Shaping a nanobody against a putative pre-16S rRNA nuclease

The target was a putative pre-16S rRNA nuclease from Candidatus Falkowbacteria. Its site spanned several largely hydrophobic strands and a neighbouring helix bearing both basic and acidic side chains.

Target sequence: MNILGLDWGKAKIGIALGSDETKIASPILILENNGEWLDRLKRIIVSEMIGIVVIGKPVSLKGDESMSHEFEYFVRQVKKLGKKIVFEDERLSTKLAQGLMRDFKKTKRAQDDDVAATVILQSYLDKL

Starting nanobody: QVQLQESGGGLVQAGGSLRLSCAVSGSTLSNLVMDWYRQAPGKQRELVASLGILGATNYADSVKGRFTITRDNAKNTVYLQMNSLKPEDTAVYYCHALLYNVRRRNGSYDYWGQGTQVTVSS

Numbering is sequential along each chain rather than by an antibody scheme, and residues belong to the nanobody unless assigned to the target. Nothing was measured: the structures were predicted, and each effect came from comparing computed interfaces. Every mutant was made from, and judged against, the best design so far, the incumbent.

Val33His, Asn58Thr and Leu98Tyr came first, and were predicted to be strongly unfavorable for binding. Val33 had grazed target Ser47 and Glu48, Leu98 had grazed target Arg40 and Ile44, and Asn58 had rested on target Met49. Two new rings may have crowded the helix, but the mutant could not be placed reliably.

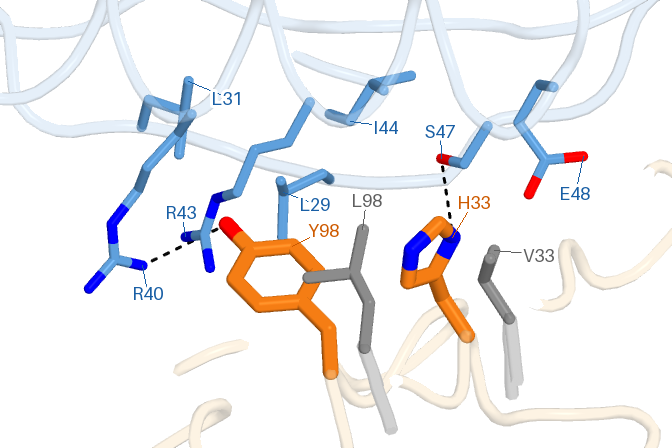
Leu98Tyr and Val33His near target Arg40, Ile44, Ser47 and Glu48, with old side chains gray, new ones orange and target residues blue. The close-ups each come from a single predicted structure, whose polar contacts are dashed; the text goes by what most predictions agree on, which may be fewer bonds.

With Val33Ile, Leu99Tyr and Tyr100Leu in place, the nanobody was expected to bind far worse. Tyr100 had lain against target Ile28 and Glu48 and hydrogen-bonded to the latter, which a leucine side chain cannot do. That was one plausible cost, though no dependable pose emerged to confirm it.

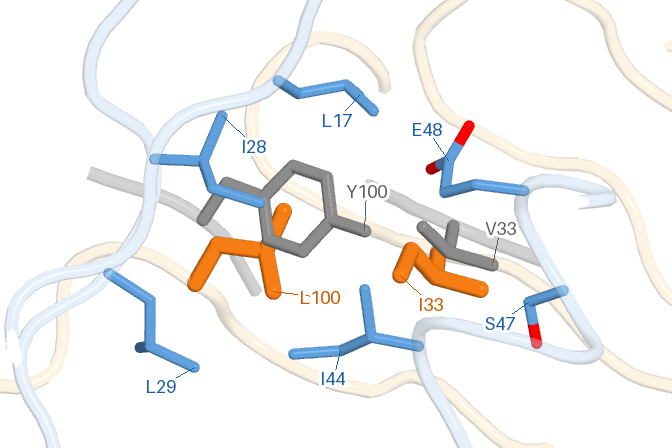
Tyr100Leu and Val33Ile near target Ile28, Ser47 and Glu48.

For Gly52Ala, Asn58Gln and Arg103Gly, the computed consequence was much weaker binding. Arg103 had formed salt bridges with target Asp112 and Asp114, albeit close to the like charge of target Arg109. Glycine removed that side chain, while alanine added bulk near target Ser47 and Glu48. The resulting arrangement was uncertain.

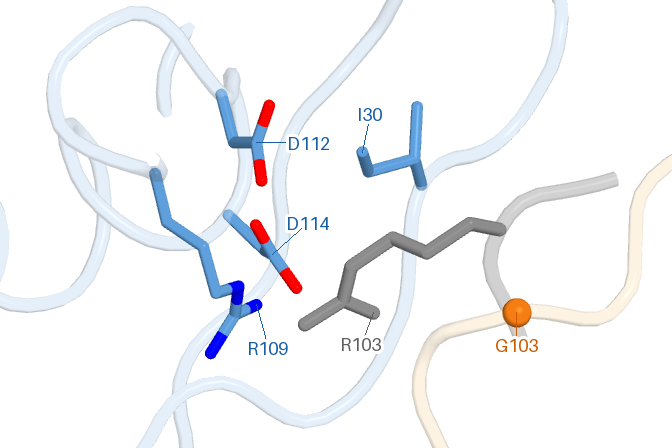
Arg103Gly laid onto the incumbent's pose, with target Arg109, Asp112 and Asp114.

In the model, Asn58Ile, Asn101Ile and Arg105Ser left the nanobody far worse at binding, with no convincing pose. Asn101 had bonded to target Ile28 backbone to backbone, which isoleucine could in principle also do, and Arg105 had no consistent partner. The old contacts offered no clear explanation.

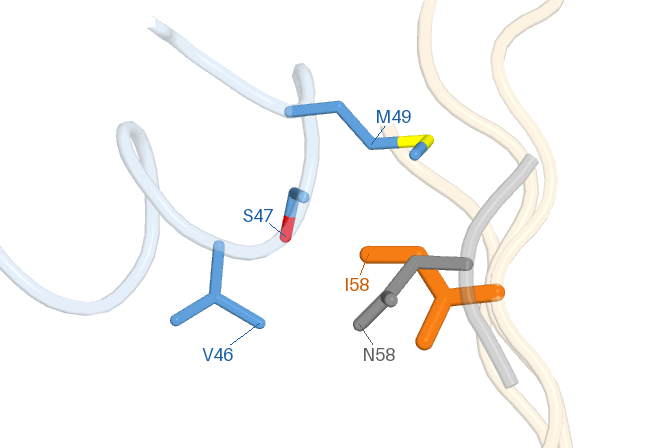
Asn58Ile near target Val46, Ser47 and Met49.

Ile53Trp, Leu54Met and Tyr100Phe were computed to be highly unfavorable. Ile53 and Leu54 had both leaned on target Leu17, where tryptophan may have been too large. Phenylalanine kept the ring at 100 but lacked the hydroxyl suited to target Glu48. The new contacts could not be assigned.

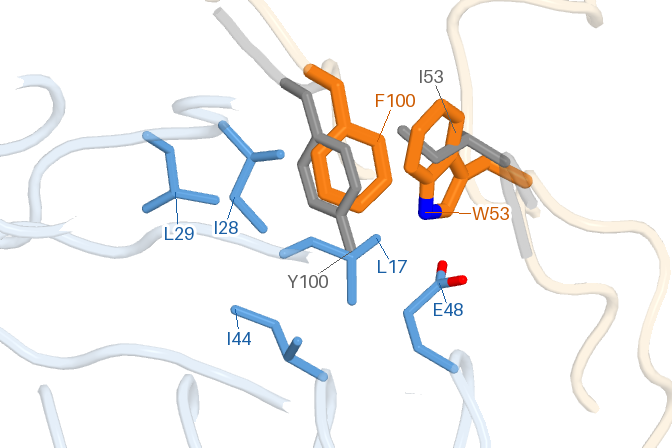
Tyr100Phe and Ile53Trp near target Leu17, Ile28 and Glu48.

Carrying Leu54Met, Tyr109Val and Asp110Asn, the nanobody was predicted to bind much more weakly. Tyr109 had covered target Leu29, Leu31 and Arg40 and bonded to the backbone of target Ile30, while Asp110 had paired with target Arg40 and Arg43. Losing both ring and charge may explain why no trustworthy complex emerged.

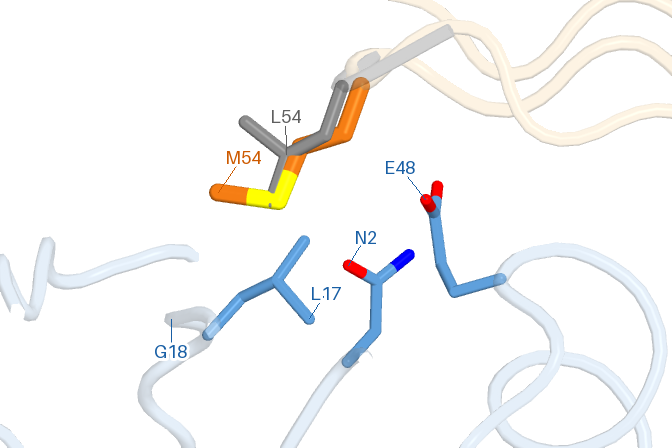
Leu54Met near target Asn2, Leu17 and Gly18.

Next came Leu54Gly, Ala56Val and Asn106Lys, and modelled binding fell sharply. Glycine removed the side chain covering target Leu17 and Gly18, and valine enlarged the one against target Met49. Asn106 had only brushed target Glu32, and with the pose undefined, any pairing of lysine with that acid remained conjecture.

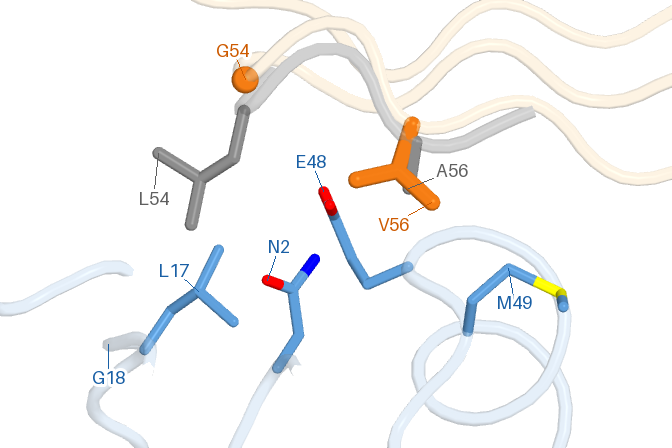
Ala56Val and Leu54Gly laid onto the incumbent's pose, with target Leu17, Gly18 and Met49.

Ile53Val, Asn101Asp and Arg105Pro appeared, in the model, to leave the nanobody better at binding, and all three were carried forward. Val53 kept the backbone hydrogen bond to target Glu48 but no longer reached target Leu17, and Asp101 lost the backbone bond to target Ile28. Pro105 settled against target Glu32, perhaps also stiffening CDR3.

The pose shifted, bringing Val33 onto target Ser47 and Val102 onto target Pro27 and Ile28. Ser50 gave up its packing against target Ser47, His96 its bond to target Arg43, and Tyr109 its packing against target Leu29. No single mutation could be credited.

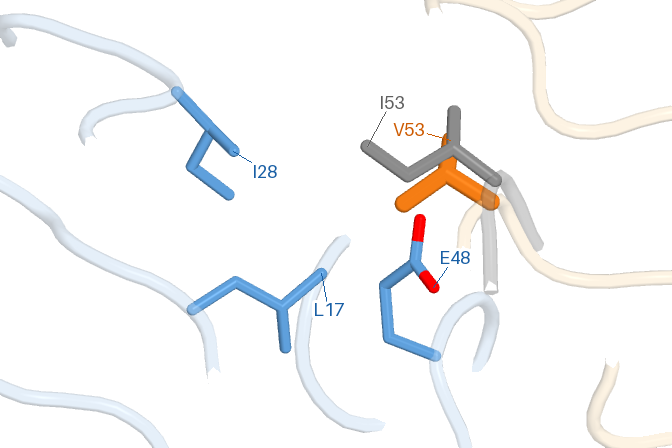
Ile53Val near target Leu17, Ile28 and Glu48.

On this new incumbent, Asp101Pro, Arg104Ser and Gly107Ala were predicted to be very unfavorable. The replaced residues had only skimmed the target strand from Ile28 to Ile30, yet the mutant had no reliable placement. Adding proline and removing glycine both restrict a backbone, so loop shape may have suffered.

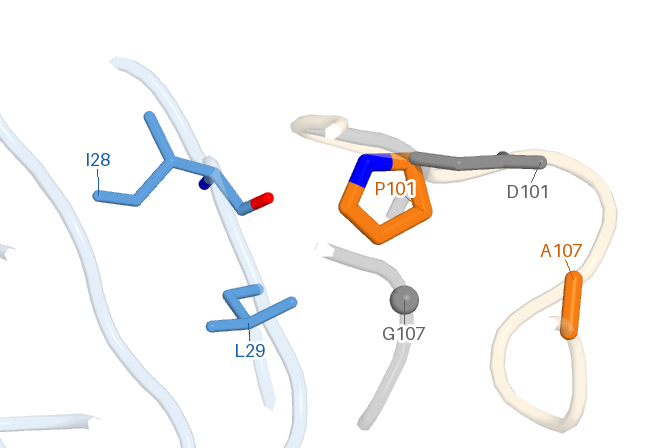
Asp101Pro and Gly107Ala near target Ile28 and Leu29.

With Gly52Arg, Asp101Val and Pro105Asn installed, expected binding was far poorer. Gly52 had sat beside target Ser47, Glu48 and Met49, possibly with little room for arginine, and the proline ring against target Glu32 was gone. The pose was too uncertain to distinguish these causes.

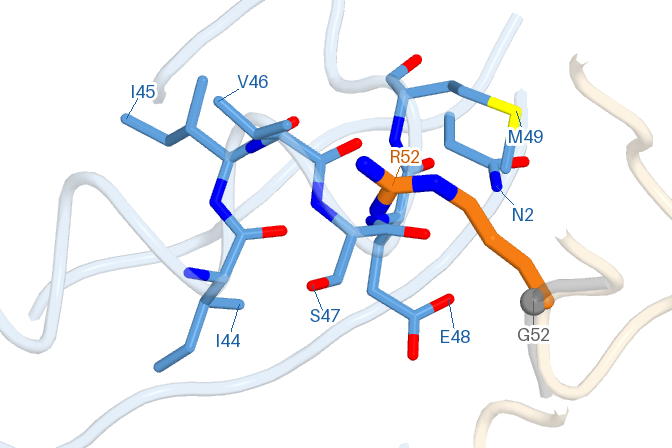
Gly52Arg laid onto the incumbent's pose, with target Ser47, Glu48 and Met49.

For Leu54Tyr, His96Leu and Tyr100Trp, the prediction was a large loss of binding, without a credible pose. His96 by then hardly met target Arg43. Suspicion therefore fell more on the larger rings, which replaced Leu54 at target Leu17 and Gly18, and Tyr100 at target Ile28 and Glu48.

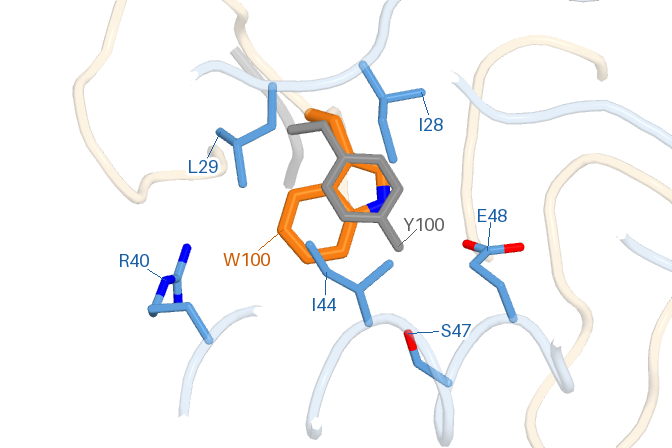
Tyr100Trp near target Ile28, Ile44 and Glu48.

As modelled, Thr57Pro, Arg103Leu and Ser108Val made the nanobody a much poorer binder. Val108 stayed against target Leu29 but lost serine's hydrogen bond to target Arg40. Positions 57 and 103 were marginal before and after, Arg103 having already lost its salt bridges. Ala56 left target Met49, perhaps disturbed by the adjacent proline, although Tyr100 gained contact with target Ile44.

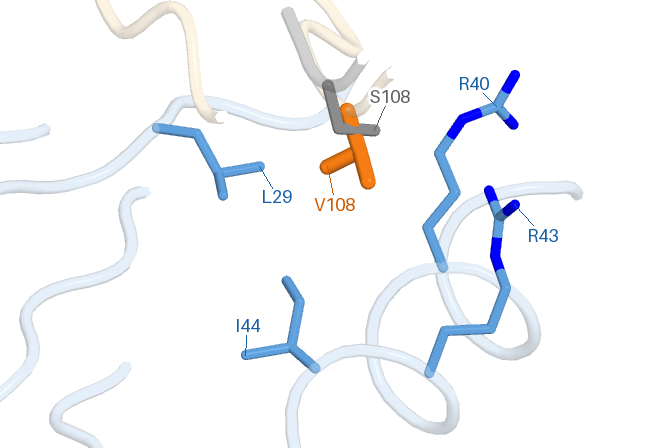
Ser108Val near target Leu29, Arg40 and Ile44.

Val33Thr, Arg104Glu and Ser108Ile were predicted to be favorable, and this mutant became the incumbent. Thr33, similar in shape to valine but carrying a hydroxyl, traded packing against target Ser47 for a hydrogen bond to target Glu48. Glu104, like the arginine, only grazed target Ile30, and Leu54 gained contact with target Asn2.

Ile108 gave up serine's hydrogen bond, as valine had, but spanned target Leu29, Arg40 and Ile44. Its extra reach may have repaid that loss, though the two substitutions came with different companions.

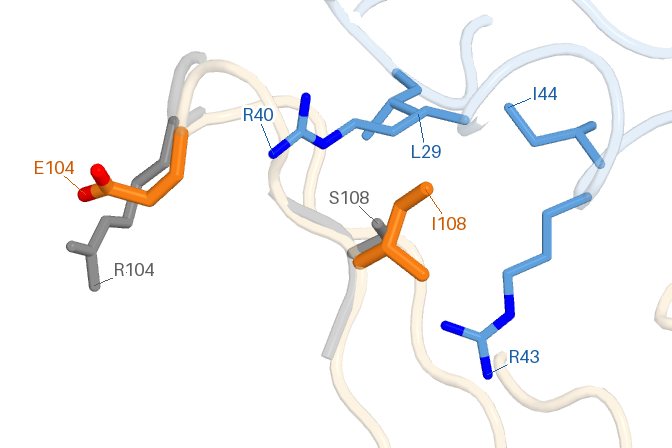
Ser108Ile and Arg104Glu with target Leu29, Arg40 and Ile44.

With Thr33Arg, Asn58Met and Leu98Trp in place, the nanobody was expected to bind far less well. Arg33 exchanged the bond to target Glu48 for one to the backbone of target Ser47, Met58 stayed on target Met49, and Trp98 pressed against target Arg43 and Ser47. Meanwhile Asp110 lost its salt bridge to target Arg43, and Leu54 left target Asn2. The added packing apparently did not make up for these losses.

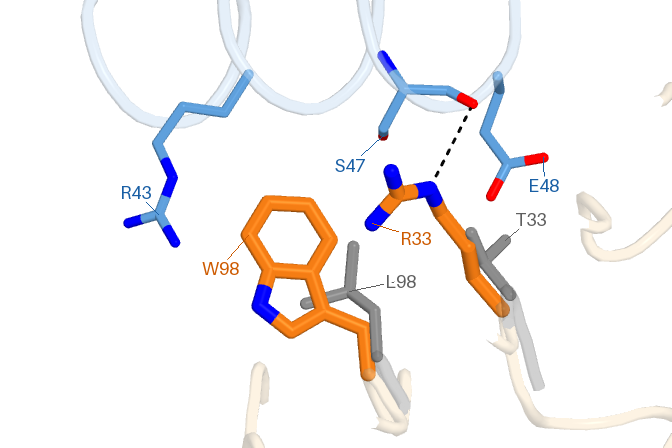
Thr33Arg and Leu98Trp near target Arg43, Ser47 and Glu48.

Then came Asp101Glu, Asn106His and Asp110Thr, and computed binding dropped steeply. In the incumbent, Asn106 had paired backbones with target Ile30, hydrogen-bonded to both backbone and side chain of target Glu32, and nestled against target Glu32 and Arg40. Histidine merely rested on target Ile30, and Pro105 came away from target Glu32. Thr110 could not form the salt bridge to target Arg43, while Glu101 remained peripheral. New packing of Tyr100 against target Ile44 and Ile108 against target Arg43 seemed poor compensation.

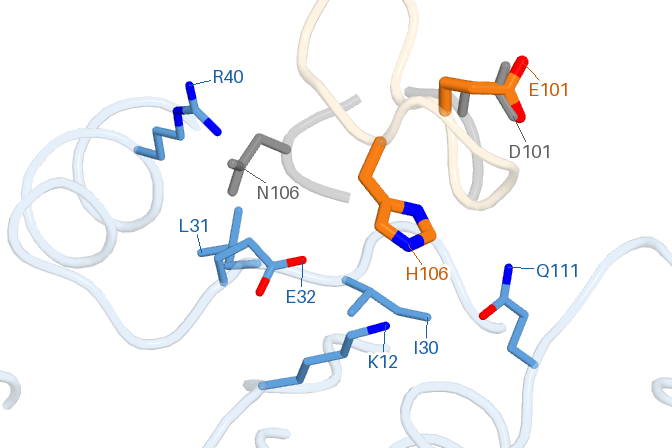
Asn106His and Asp101Glu with target Ile30, Glu32 and Arg40.

In the model, Val53Ile, Asp101Asn and Pro105Arg left binding about the same, so the incumbent stayed. Ile53 regained target Leu17, and Asn101 made only light contact. Arg105 lay against target Glu32 and Lys12, despite sharing the lysine's charge, and Asn106 lost its bond to the side chain of target Glu32. These mutations undid the earlier accepted trio, suggesting that its advantage depended on the surrounding sequence.

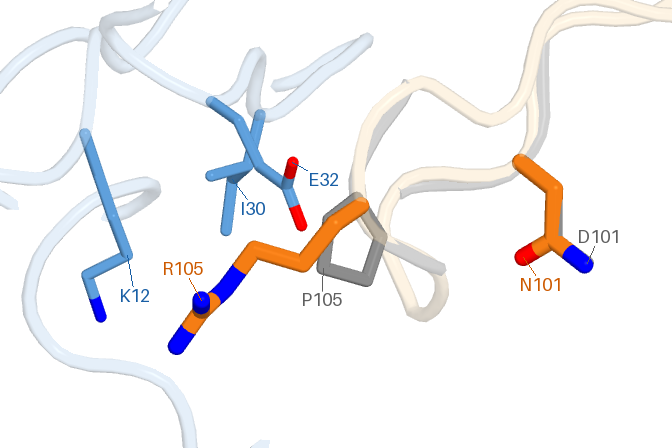
Pro105Arg and Asp101Asn with target Lys12, Ile30 and Glu32.

The best design thus carried Val33Thr, Ile53Val, Asn101Asp, Arg104Glu, Arg105Pro and Ser108Ile. It was predicted to bind far better than the starting nanobody, through a confidently modelled interface.

Final nanobody: QVQLQESGGGLVQAGGSLRLSCAVSGSTLSNLTMDWYRQAPGKQRELVASLGVLGATNYADSVKGRFTITRDNAKNTVYLQMNSLKPEDTAVYYCHALLYDVREPNGIYDYWGQGTQVTVSS

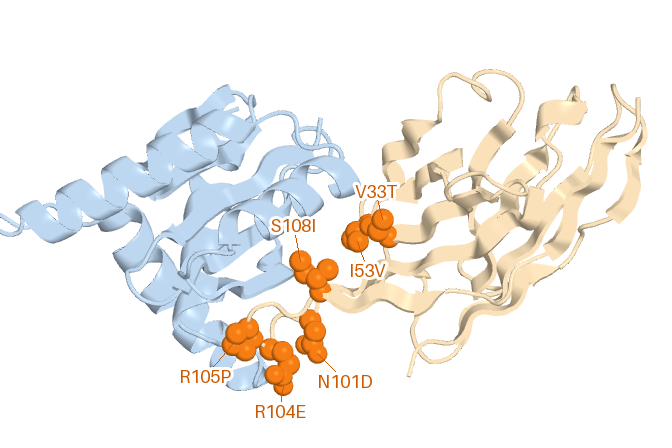
The final complex, with the target pale blue, the nanobody pale orange and side chains that differ from the start as orange spheres.

The predictions favored a binder that met target Glu48 with hydrogen bonds from Thr33, Tyr100 and the backbone at 53. Around these they favored aliphatic packing: Leu54 on target Asn2, Leu17 and Gly18, Val102 on target Ile28, Leu29 and Asp114, and Ile108 across target Leu29, Arg40 and Ile44. Ala56 and Asn58 covered target Met49. The preferred design also had a small amide at 106, fastened to target Ile30 and Glu32, and an acid at 110 for target Arg43.

The predictions disfavored mutants that put bulky residues at 33, 52, 53 or 98, replaced Leu54, Asn58, Tyr100, Asn106 or Asp110, or restricted the backbone at 101 and 107. Because mutations always came in groups, these remain inferences about individual positions. Overall, the models preferred modestly sized side chains that extended the packing while preserving the polar contacts to target Glu32, Arg43 and Glu48.